The target is a MarR-family transcriptional regulator from Bacillaceae, and the sequence shown may be just one domain of it.

Target sequence: MDNIKSKDILHLYNQKYRYFNKEMNQRLRKYDLYASQWAILYCLDQSGPLTQTDIWKYLNIEAPTVTRTLSRLEKNGWVERLPGEDKREKMIYLTEEAKKELPNVKITMKQFDDDMLQQLDQNERKLLYQLLSKLTSEV

The site is mostly helical, with a short stretch of loop. The binder is an antibody Fv, numbered sequentially along each chain and not by an antibody scheme.

Starting design: VH: QITLKESGPTLVKPTQTLTLTCTFSGFSLDANFMAVSWIRQPPGKALEWLASIDDIDDKLNNPSLKSRLTVTKDTSKNQVVLTMTNMDPVDTATYYCARTEDEDEDSRYFDIWGQGTLVTVSS VL: DIQMTQSPSSLSTSVGDRVTITCRASQDINDDLAWYQQKPGKAPKLLIYAADDLESGVASRFSGSGSGTDFTFTISSLQPEDVATYFCQQYKELHLTFGQGTKLEIK

This is the structural model for those sequences.
Amino acid sequence: MDNIKSKDILHLYNQKYRYFNKEMNQRLRKYDLYASQWAILYCLDQSGPLTQTDIWKYLNIEAPTVTRTLSRLEKNGWVERLPGEDKREKMIYLTEEAKKELPNVKITMKQFDDDMLQQLDQNERKLLYQLLSKLTSEV
Amino acid sequence: QITLKESGPTLVKPTQTLTLTCTFSGFSLDANFMAVSWIRQPPGKALEWLASIDDIDDKLNNPSLKSRLTVTKDTSKNQVVLTMTNMDPVDTATYYCARTEDEDEDSRYFDIWGQGTLVTVSS
Amino acid sequence: DIQMTQSPSSLSTSVGDRVTITCRASQDINDDLAWYQQKPGKAPKLLIYAADDLESGVASRFSGSGSGTDFTFTISSLQPEDVATYFCQQYKELHLTFGQGTKLEIK
Repeated sequence: MDNIKSKDILHLYNQKYRYFNKEMNQRLRKYDLYASQWAILYCLDQSGPLTQTDIWKYLNIEAPTVTRTLSRLEKNGWVERLPGEDKREKMIYLTEEAKKELPNVKITMKQFDDDMLQQLDQNERKLLYQLLSKLTSEV
Repeated sequence: QITLKESGPTLVKPTQTLTLTCTFSGFSLDANFMAVSWIRQPPGKALEWLASIDDIDDKLNNPSLKSRLTVTKDTSKNQVVLTMTNMDPVDTATYYCARTEDEDEDSRYFDIWGQGTLVTVSS
Repeated sequence: DIQMTQSPSSLSTSVGDRVTITCRASQDINDDLAWYQQKPGKAPKLLIYAADDLESGVASRFSGSGSGTDFTFTISSLQPEDVATYFCQQYKELHLTFGQGTKLEIK
């Protein structure tokens, strides 16, 4: 009887996404980072050096947005762009300064992850992951 | 305390070029994701966004005004400069500069505004 | 371009009344909407961003709601100092646009 409308689900998702970004940004402030920047840094930490194209495809973010975010990360000393084996596109590397600081950021972000999911047990976390994976990625 | 203040001529003749300076304090335009924008308001009408410039020197212009607008910054002086060519009486408005302290690229609203300066375009 | 349509264009009401102003976008802007207050002769002041987030230092009688194309701004109990024009602004796309405004007066 009580149907949950599609608009209500998507509205709740957007509200949670906005809340998570605000909480993430507050905790990242001491590193002079934003959530969008952390997404790229985490990607590089997990995957090693990537091209700009790899990054925007993986994160499902518009290419111009990734370009600007990388420019800010480079300006602030987190990444550098160097020629890869294919000289048509540069590879994005974490700097040595970034590699030294990343363990601290990861501790902070692990606490964020734990805080955001604290009311979900392990079965609920698995179900949530499965449901998010089922959402349409292409139309 | 964060402040922005617009300065420049208050009277301009048709076809002349307007140059306005935004001088600000309490923040740096080099700060991560910081931006300063120009917005105008013709008397009794809606606000109209003109141009923006950010911490990585990325510049955005209102496409309706095409190449009439140039925005530049001098970070060491805490200044942003708007140049608008070929002024016309319809460009009579209060011109504001405003700041965005953006938590991400998609948050282009204006949290702190200058008091504005009225520019009249008349013969 | 995304056009923003506000209604009503003006209204006059009494201190203590609930005030509701609507803003409609010509296309889906998700939550990328801000509300501003502009008192006569003054610069706009940001009240609400992300459709429903109150800016720091803004009175709790102000609130916003909505997503997609239809948005509402509410003053729960009108105060004398709330006499102003109120504007919505979308920031979904690079070309930022504002609503025409709603002039609020006290009877």

On the target, the site includes Arg18, Asn21, Lys22, Asn25, Ser36, Gln37, Arg68, Thr69, Ser71, Arg72, Lys75 and Asn76 in helices, with Asp32, Leu33 and Tyr34 in the loop. All structures and binding outcomes here are computer predictions, not measurements. Each candidate is made from and compared with the current lead, initially the starting design.

## Candidate 1: heavy-chain Phe33Asp

In CDR-H1, Phe33 rests against target Tyr34, Gln37 and Arg72. Would Phe33Asp be considered an affinity-maturing change?

Prediction: No, it sharply erodes predicted affinity. The complex cannot be modelled with confidence, so there are no new contacts to inspect. Aspartate may pay too much to shed water here while also giving up the ring's packing.

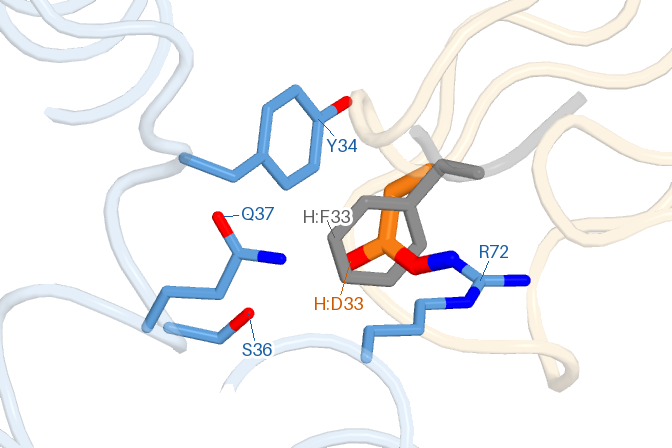
Heavy-chain Phe33Asp, with the old side chain gray, the new one orange, and target Tyr34, Ser36, Gln37 and Arg72 blue. Throughout, dashed lines are the polar contacts of just the one model drawn; the text counts only contacts that most of the models share.

## Candidate 2: heavy-chain Phe33Gly

Glycine removes the same ring from target Tyr34, Gln37 and Arg72. True or false: with Phe33Gly, the binder no longer binds as well as the current lead.

Prediction: False; it is predicted to bind better and becomes the current lead. Gly33 only grazes target Tyr34 and Arg72, but heavy-chain Asn32 gains a backbone hydrogen bond to that tyrosine. Heavy-chain Asp30 replaces Asp55 in a salt bridge with target Lys75, and heavy-chain Asp54 gains one with target Arg68. Removing bulk without adding charge may let neighbouring residues settle better.

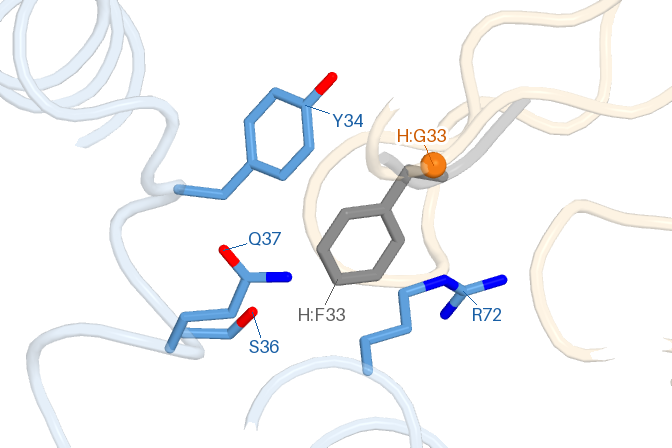
Heavy-chain Phe33Gly beside target Tyr34, Ser36, Gln37 and Arg72.

## Candidate 3: heavy-chain Asp102Gly

Asp102, in CDR-H3, makes only marginal contact with target Arg68. What would you expect if Asp102Gly were applied?

Prediction: Expect stronger binding, probably, and this candidate becomes the current lead. Gly102 merely brushes target Tyr34, but heavy-chain Glu105 now packs against that ring and hydrogen-bonds to target Ser36 and Gln37. Heavy-chain Glu101 and Glu103 give up contacts with Tyr34, and Glu103 loses a hydrogen bond to target Asn25. Glycine's flexibility may help the loop seat Glu105.

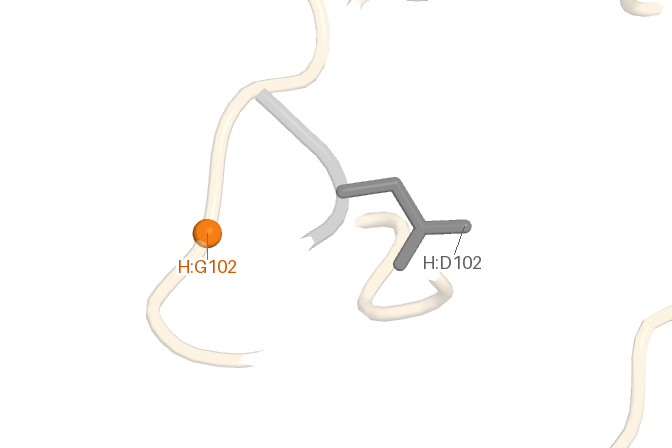
Heavy-chain Asp102Gly, with the old binder laid onto the new pose and no target residue near enough to draw.

## Candidate 4: heavy-chain Glu105Asp

Glu105, in CDR-H3, packs against target Tyr34, Gln37, Thr69 and Arg72, hydrogen-bonds to Ser36, Gln37 and Thr69, and forms a salt bridge with Arg72. Would Glu105Asp count as affinity-maturing?

Prediction: No, computed affinity stays flat, and glutamate remains. Aspartate keeps those polar links and adds a backbone hydrogen bond with target Arg72, but loses packing on Thr69. Heavy-chain Asp30 also loses its salt bridge to target Lys75. Either acid seems long enough to serve this polar patch.

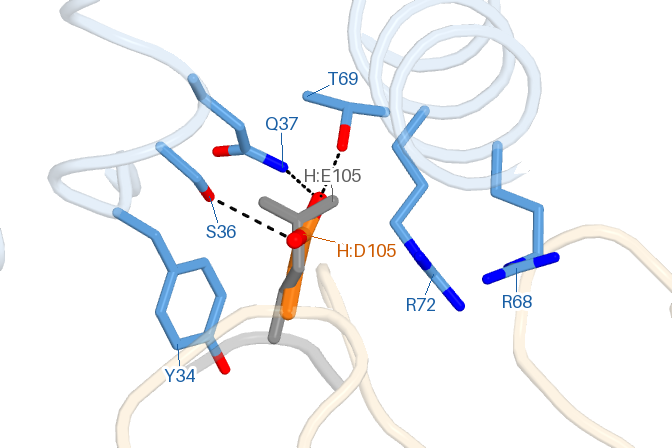
Heavy-chain Glu105Asp among target Tyr34, Ser36, Gln37, Arg68, Thr69 and Arg72.

## Candidate 5: heavy-chain Asp30Ser

In CDR-H1, Asp30 holds target Lys75 through a salt bridge and a backbone hydrogen bond. True or false: with Asp30Ser, the binder no longer binds as well as the current lead.

Prediction: False; it binds just as well in the model, and the lead is unchanged. Serine keeps the backbone bond. Heavy-chain Asp55 takes over the salt bridge and, with its neighbour Ile56, packs against the lysine, which may offset the lost charge.

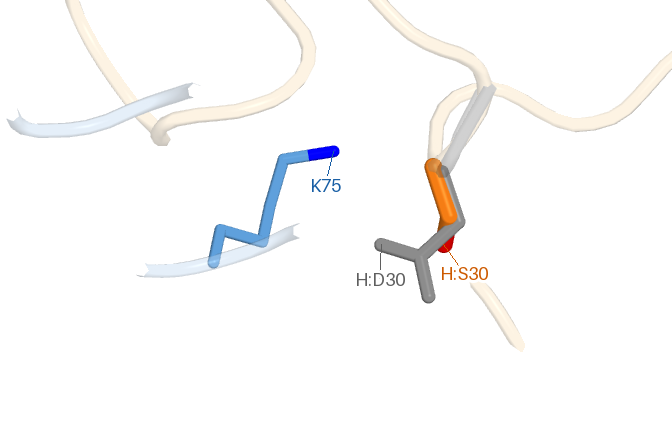
Heavy-chain Asp30Ser beside target Lys75.

## Candidate 6: heavy-chain Ile56Asp

Ile56, in CDR-H2, lies against target Arg68, Ser71 and Arg72. What would you expect if Ile56Asp were tested against the target?

Prediction: Expect much weaker binding, so isoleucine stays. No reliable pose emerges. Arginine side chains have nonpolar stems as well as charged tips, and isoleucine probably covers those stems in a way that aspartate cannot.

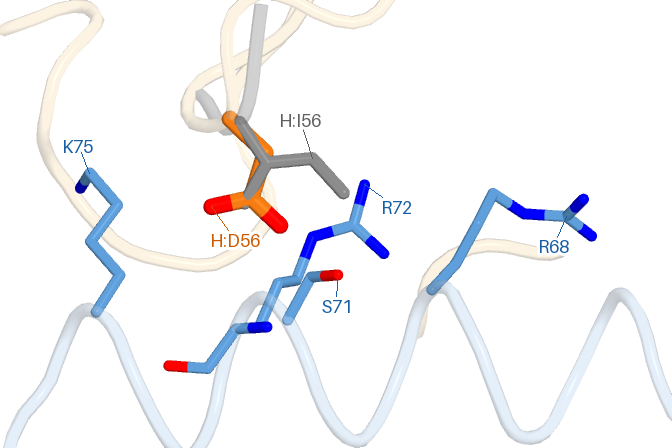
Heavy-chain Ile56Asp laid onto the earlier design's pose, with target Arg68, Ser71, Arg72 and Lys75.

## Candidate 7: heavy-chain Gly33Phe

Gly33 skims target Tyr34 and Arg72, and this replacement restores the CDR-H1 ring with heavy-chain Gly102 now present. Would Gly33Phe be considered affinity-maturing?

Prediction: No, it erodes predicted affinity and is dropped. The ring again packs against target Tyr34, Gln37 and Arg72. Heavy-chain Glu103 regains contacts with target Asn25 and Tyr34, but that tyrosine loses its backbone bond with heavy-chain Asn32 and its packing with heavy-chain Glu105. The ring seems to displace more useful contacts than it makes.

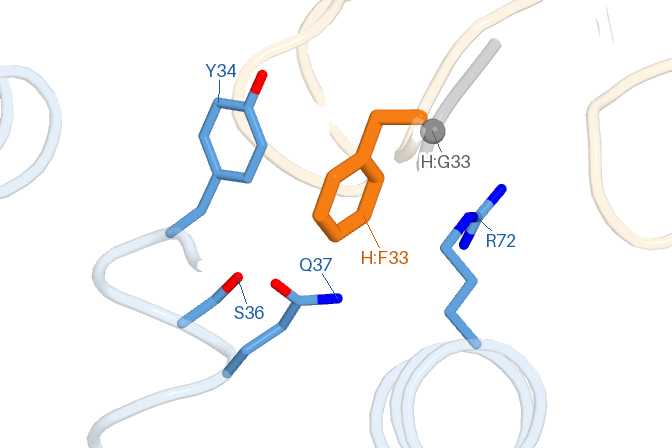
Heavy-chain Gly33Phe beside target Tyr34, Ser36, Gln37 and Arg72.

## Candidate 8: heavy-chain Asp106Glu

Asp106, in CDR-H3, forms salt bridges with target Arg68 and Arg72. True or false: Asp106Glu binds less well than the current lead.

Prediction: False; it is expected to bind about as well, and aspartate stays. Glutamate keeps both bridges, suggesting that the flexible arginines accommodate either length of acid.

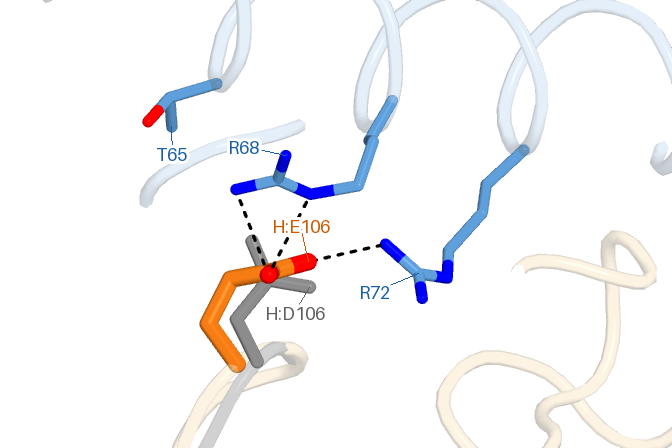
Heavy-chain Asp106Glu near target Thr65, Arg68 and Arg72.

## Candidate 9: heavy-chain Glu101Gln

In the current lead, Glu101 of CDR-H3 has no consistent contact with the target. What would you expect from Glu101Gln, which turns its acid into an amide?

Prediction: Expect stronger binding, probably; the replacement is carried forward into the current lead. Gln101 only just reaches target Tyr34, so the contacts do not explain the gain. Removing a charge from this very acidic loop might ease repulsion within it.

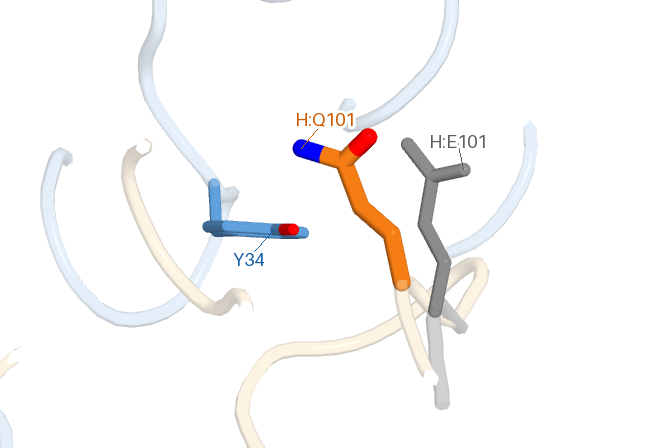
Heavy-chain Glu101Gln near target Tyr34.

## Candidate 10: heavy-chain Asp58Tyr

Asp58, in CDR-H2, packs against target Arg68 and pairs with its charge. Would Asp58Tyr be an affinity-maturing change?

Prediction: No, modelled affinity stays flat, and the lead stands. Tyrosine keeps the packing but not the salt bridge, and heavy-chain Asp54 also loses its bridge to that arginine. In possible compensation, heavy-chain Arg108 no longer sits close to the like-charged target Arg68, and heavy-chain Asp55 and Ile56 gain contacts with target Lys75.

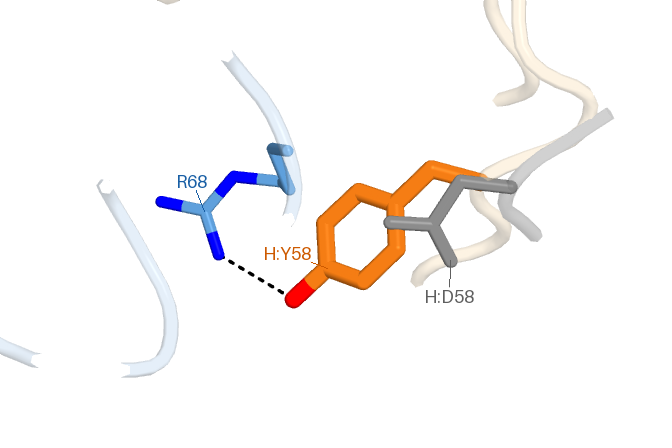
Heavy-chain Asp58Tyr beside target Arg68.

## Candidate 11: heavy-chain Glu103Gly

Glu103, in CDR-H3, now leans on target Lys22. True or false: with Glu103Gly, the binder no longer binds as well as the current lead.

Prediction: True, it is predicted to bind less well and is set aside. Gly103 leaves the lysine and only grazes target Tyr34. Heavy-chain Asp104 loses its hydrogen bond to target Asn25, and heavy-chain Glu105 loses contacts with target Tyr34 and Ser36. A side chain here may brace the loop.

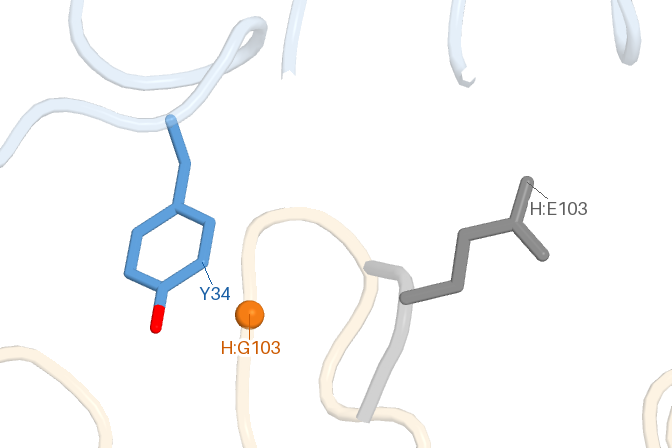
Heavy-chain Glu103Gly near target Tyr34, with the old binder laid onto the new pose.

## Candidate 12: heavy-chain Asp55Pro

In CDR-H2, Asp55 meets target Arg72 through both packing and a salt bridge. What would you expect if Asp55Pro were applied?

Prediction: Expect far weaker binding, so aspartate is kept. The binder cannot be placed confidently on the target. Proline removes the charge and restricts the backbone, and either effect could be responsible.

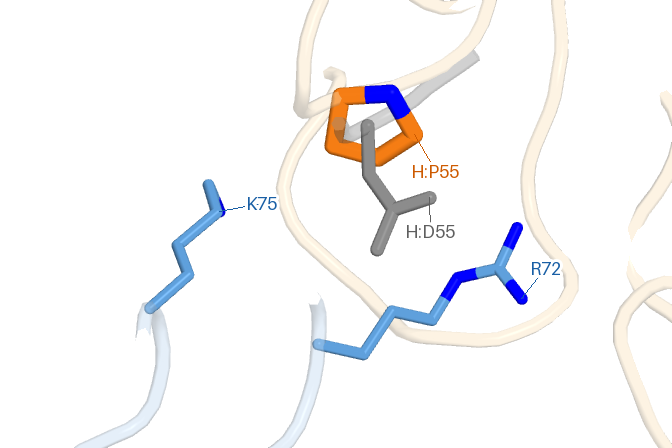
Heavy-chain Asp55Pro laid onto the earlier design's pose, with target Arg72 and Lys75.

## Candidate 13: heavy-chain Gly102Tyr

Gly102, in CDR-H3, lightly touches target Tyr34. Would Gly102Tyr count as affinity-maturing?

Prediction: No, it erodes computed affinity, and glycine stays. The new ring packs against target Tyr34 and Arg72, and heavy-chain Glu105 gains contacts with target Tyr34 and Thr65. However, heavy-chain Asn32 loses its backbone bond to Tyr34, while target Arg68 loses its bridge to heavy-chain Asp54 and its packing with heavy-chain Asp58. Since glycine outperforms both aspartate and tyrosine, this position probably needs room or flexibility.

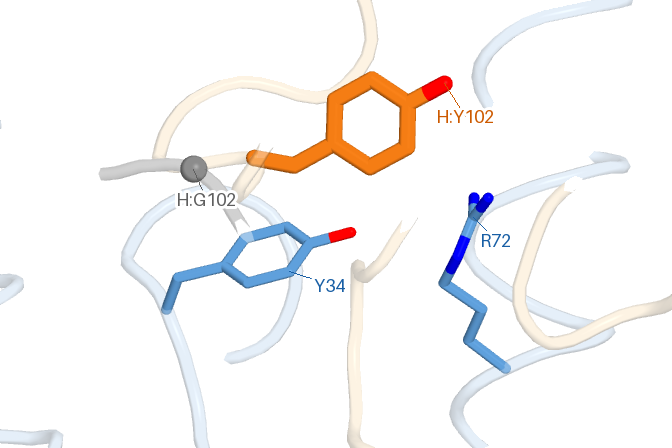
Heavy-chain Gly102Tyr beside target Tyr34 and Arg72.

## Candidate 14: heavy-chain Ile56Asp

With heavy-chain Gln101 in place, Ile56 of CDR-H2 still rests on target Arg68, Ser71 and Arg72. True or false: in this setting, Ile56Asp binds less well than the current lead.

Prediction: True, predicted binding is far weaker, and the lead holds. Again there is no dependable pose, consistent with a need for nonpolar packing here despite the positive charges nearby.

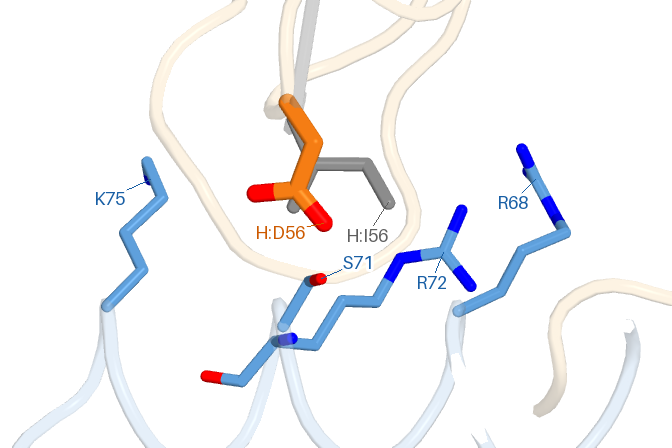
Heavy-chain Ile56Asp laid onto the earlier design's pose, beside target Arg68, Ser71, Arg72 and Lys75.

## Candidate 15: heavy-chain Gly33Phe

Gly33 of CDR-H1 still makes only faint contact with target Tyr34 and Arg72. What would you expect from Gly33Phe now that the lead carries heavy-chain Gln101?

Prediction: Expect much weaker binding, so glycine remains. The ring recovers its packing on target Tyr34, Gln37 and Arg72, and heavy-chain Asp55 and Glu103 regain earlier contacts. Heavy-chain Asn32 loses its backbone bond to Tyr34, and heavy-chain Asp30 and Asp54 lose bridges to target Lys75 and Arg68, respectively. Bulk again appears to disturb the surrounding network.

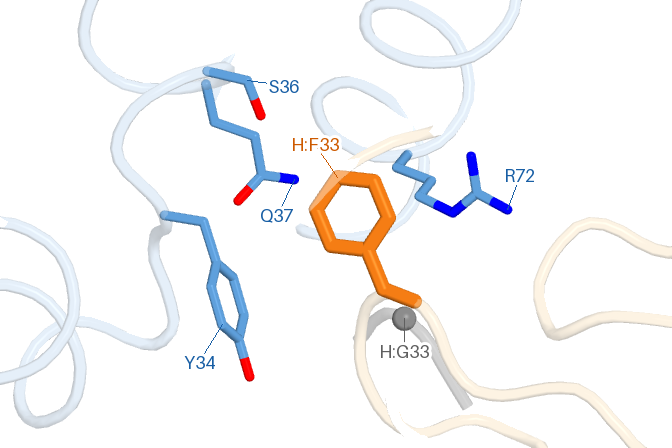
Heavy-chain Gly33Phe with target Tyr34, Ser36, Gln37 and Arg72.

## Candidate 16: heavy-chain Glu103Tyr

Glu103 of CDR-H3 lies against target Lys22. Would Glu103Tyr be considered an affinity-maturing change?

Prediction: No, predicted affinity stays flat, and glutamate is retained. Tyrosine packs against the same lysine, and heavy-chain Arg108 is no longer close to target Arg72. Together with the glycine result, this suggests that having a side chain to pack matters more here than charge.

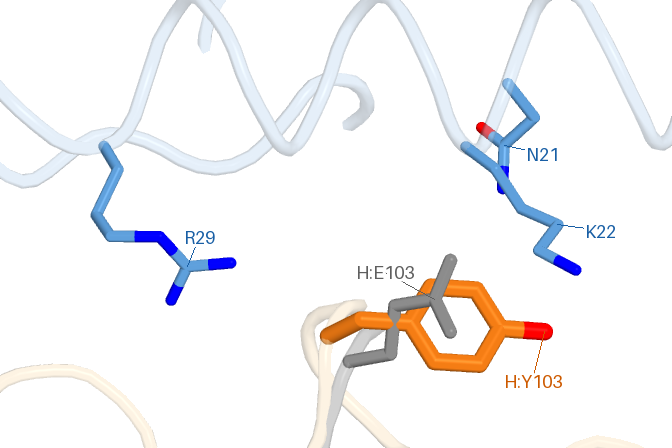
Heavy-chain Glu103Tyr near target Asn21, Lys22 and Arg29.

## Candidate 17: light-chain Asp31Trp

Asp31, in CDR-L1, packs against target Arg18 and forms a salt bridge with it. True or false: with Asp31Trp, the binder no longer binds as well as the current lead.

Prediction: False; modelled binding is about the same, and the replacement is not kept. Tryptophan lies against target Tyr17 and Arg18, perhaps trading the salt bridge for broader packing. Meanwhile, target Lys75 switches its bridge from heavy-chain Asp30 to Asp55 and packs against heavy-chain Asp55 and Ile56.

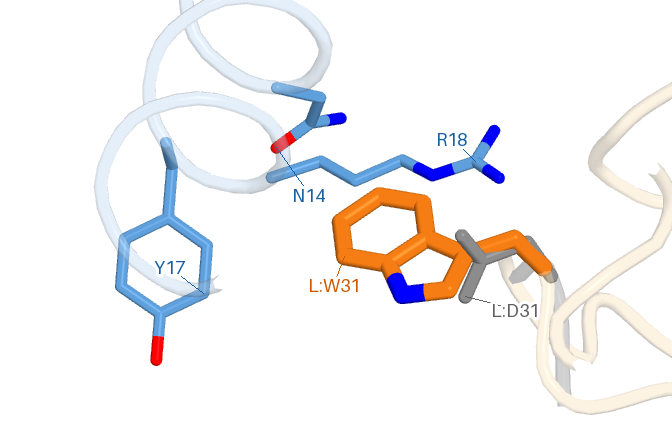
Light-chain Asp31Trp near target Asn14, Tyr17 and Arg18.

## The best design and what the target favors

Candidate 9 ranks best overall. It carries heavy-chain Phe33Gly + Glu101Gln + Asp102Gly, has a confidently modelled interface, and is predicted to bind far better than the starting design.

Final design: VH: QITLKESGPTLVKPTQTLTLTCTFSGFSLDANGMAVSWIRQPPGKALEWLASIDDIDDKLNNPSLKSRLTVTKDTSKNQVVLTMTNMDPVDTATYYCARTQGEDEDSRYFDIWGQGTLVTVSS VL: DIQMTQSPSSLSTSVGDRVTITCRASQDINDDLAWYQQKPGKAPKLLIYAADDLESGVASRFSGSGSGTDFTFTISSLQPEDVATYFCQQYKELHLTFGQGTKLEIK

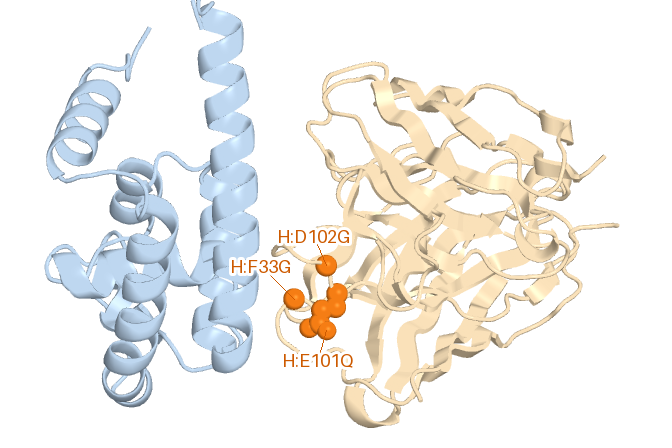
The final complex, with the target pale blue, the binder pale orange and the side chains that differ from the start as orange spheres.

The predictions favor an acidic binder surface facing the target's arginines and lysines. Heavy-chain Asp54, Asp55, Asp58, Glu105 and Asp106 surround target Arg68 and Arg72, and position 105 also engages target Tyr34, Ser36, Gln37 and Thr69. Either acid serves at 105 or 106. Heavy-chain Asn32 hydrogen-bonds to target Asp32, Tyr34, Gln37 and Asn76, heavy-chain Asp104 bonds to target Asn21 and Asn25, and light-chain Asp53 pairs with target Lys22, though these binder positions are not varied here. Some salt bridges appear replaceable, since heavy-chain Ser30, heavy-chain Tyr58 and light-chain Trp31 are each tolerated.

Within the heavy chain, the predictions favor glycine at 33 and 102, neutral glutamine at 101, nonpolar isoleucine at 56, and a side chain able to pack at 103, such as glutamate or tyrosine. They argue against aromatic bulk or aspartate at 33 and 102, proline at 55, glycine at 103, and aspartate at 56, however positive its surroundings look.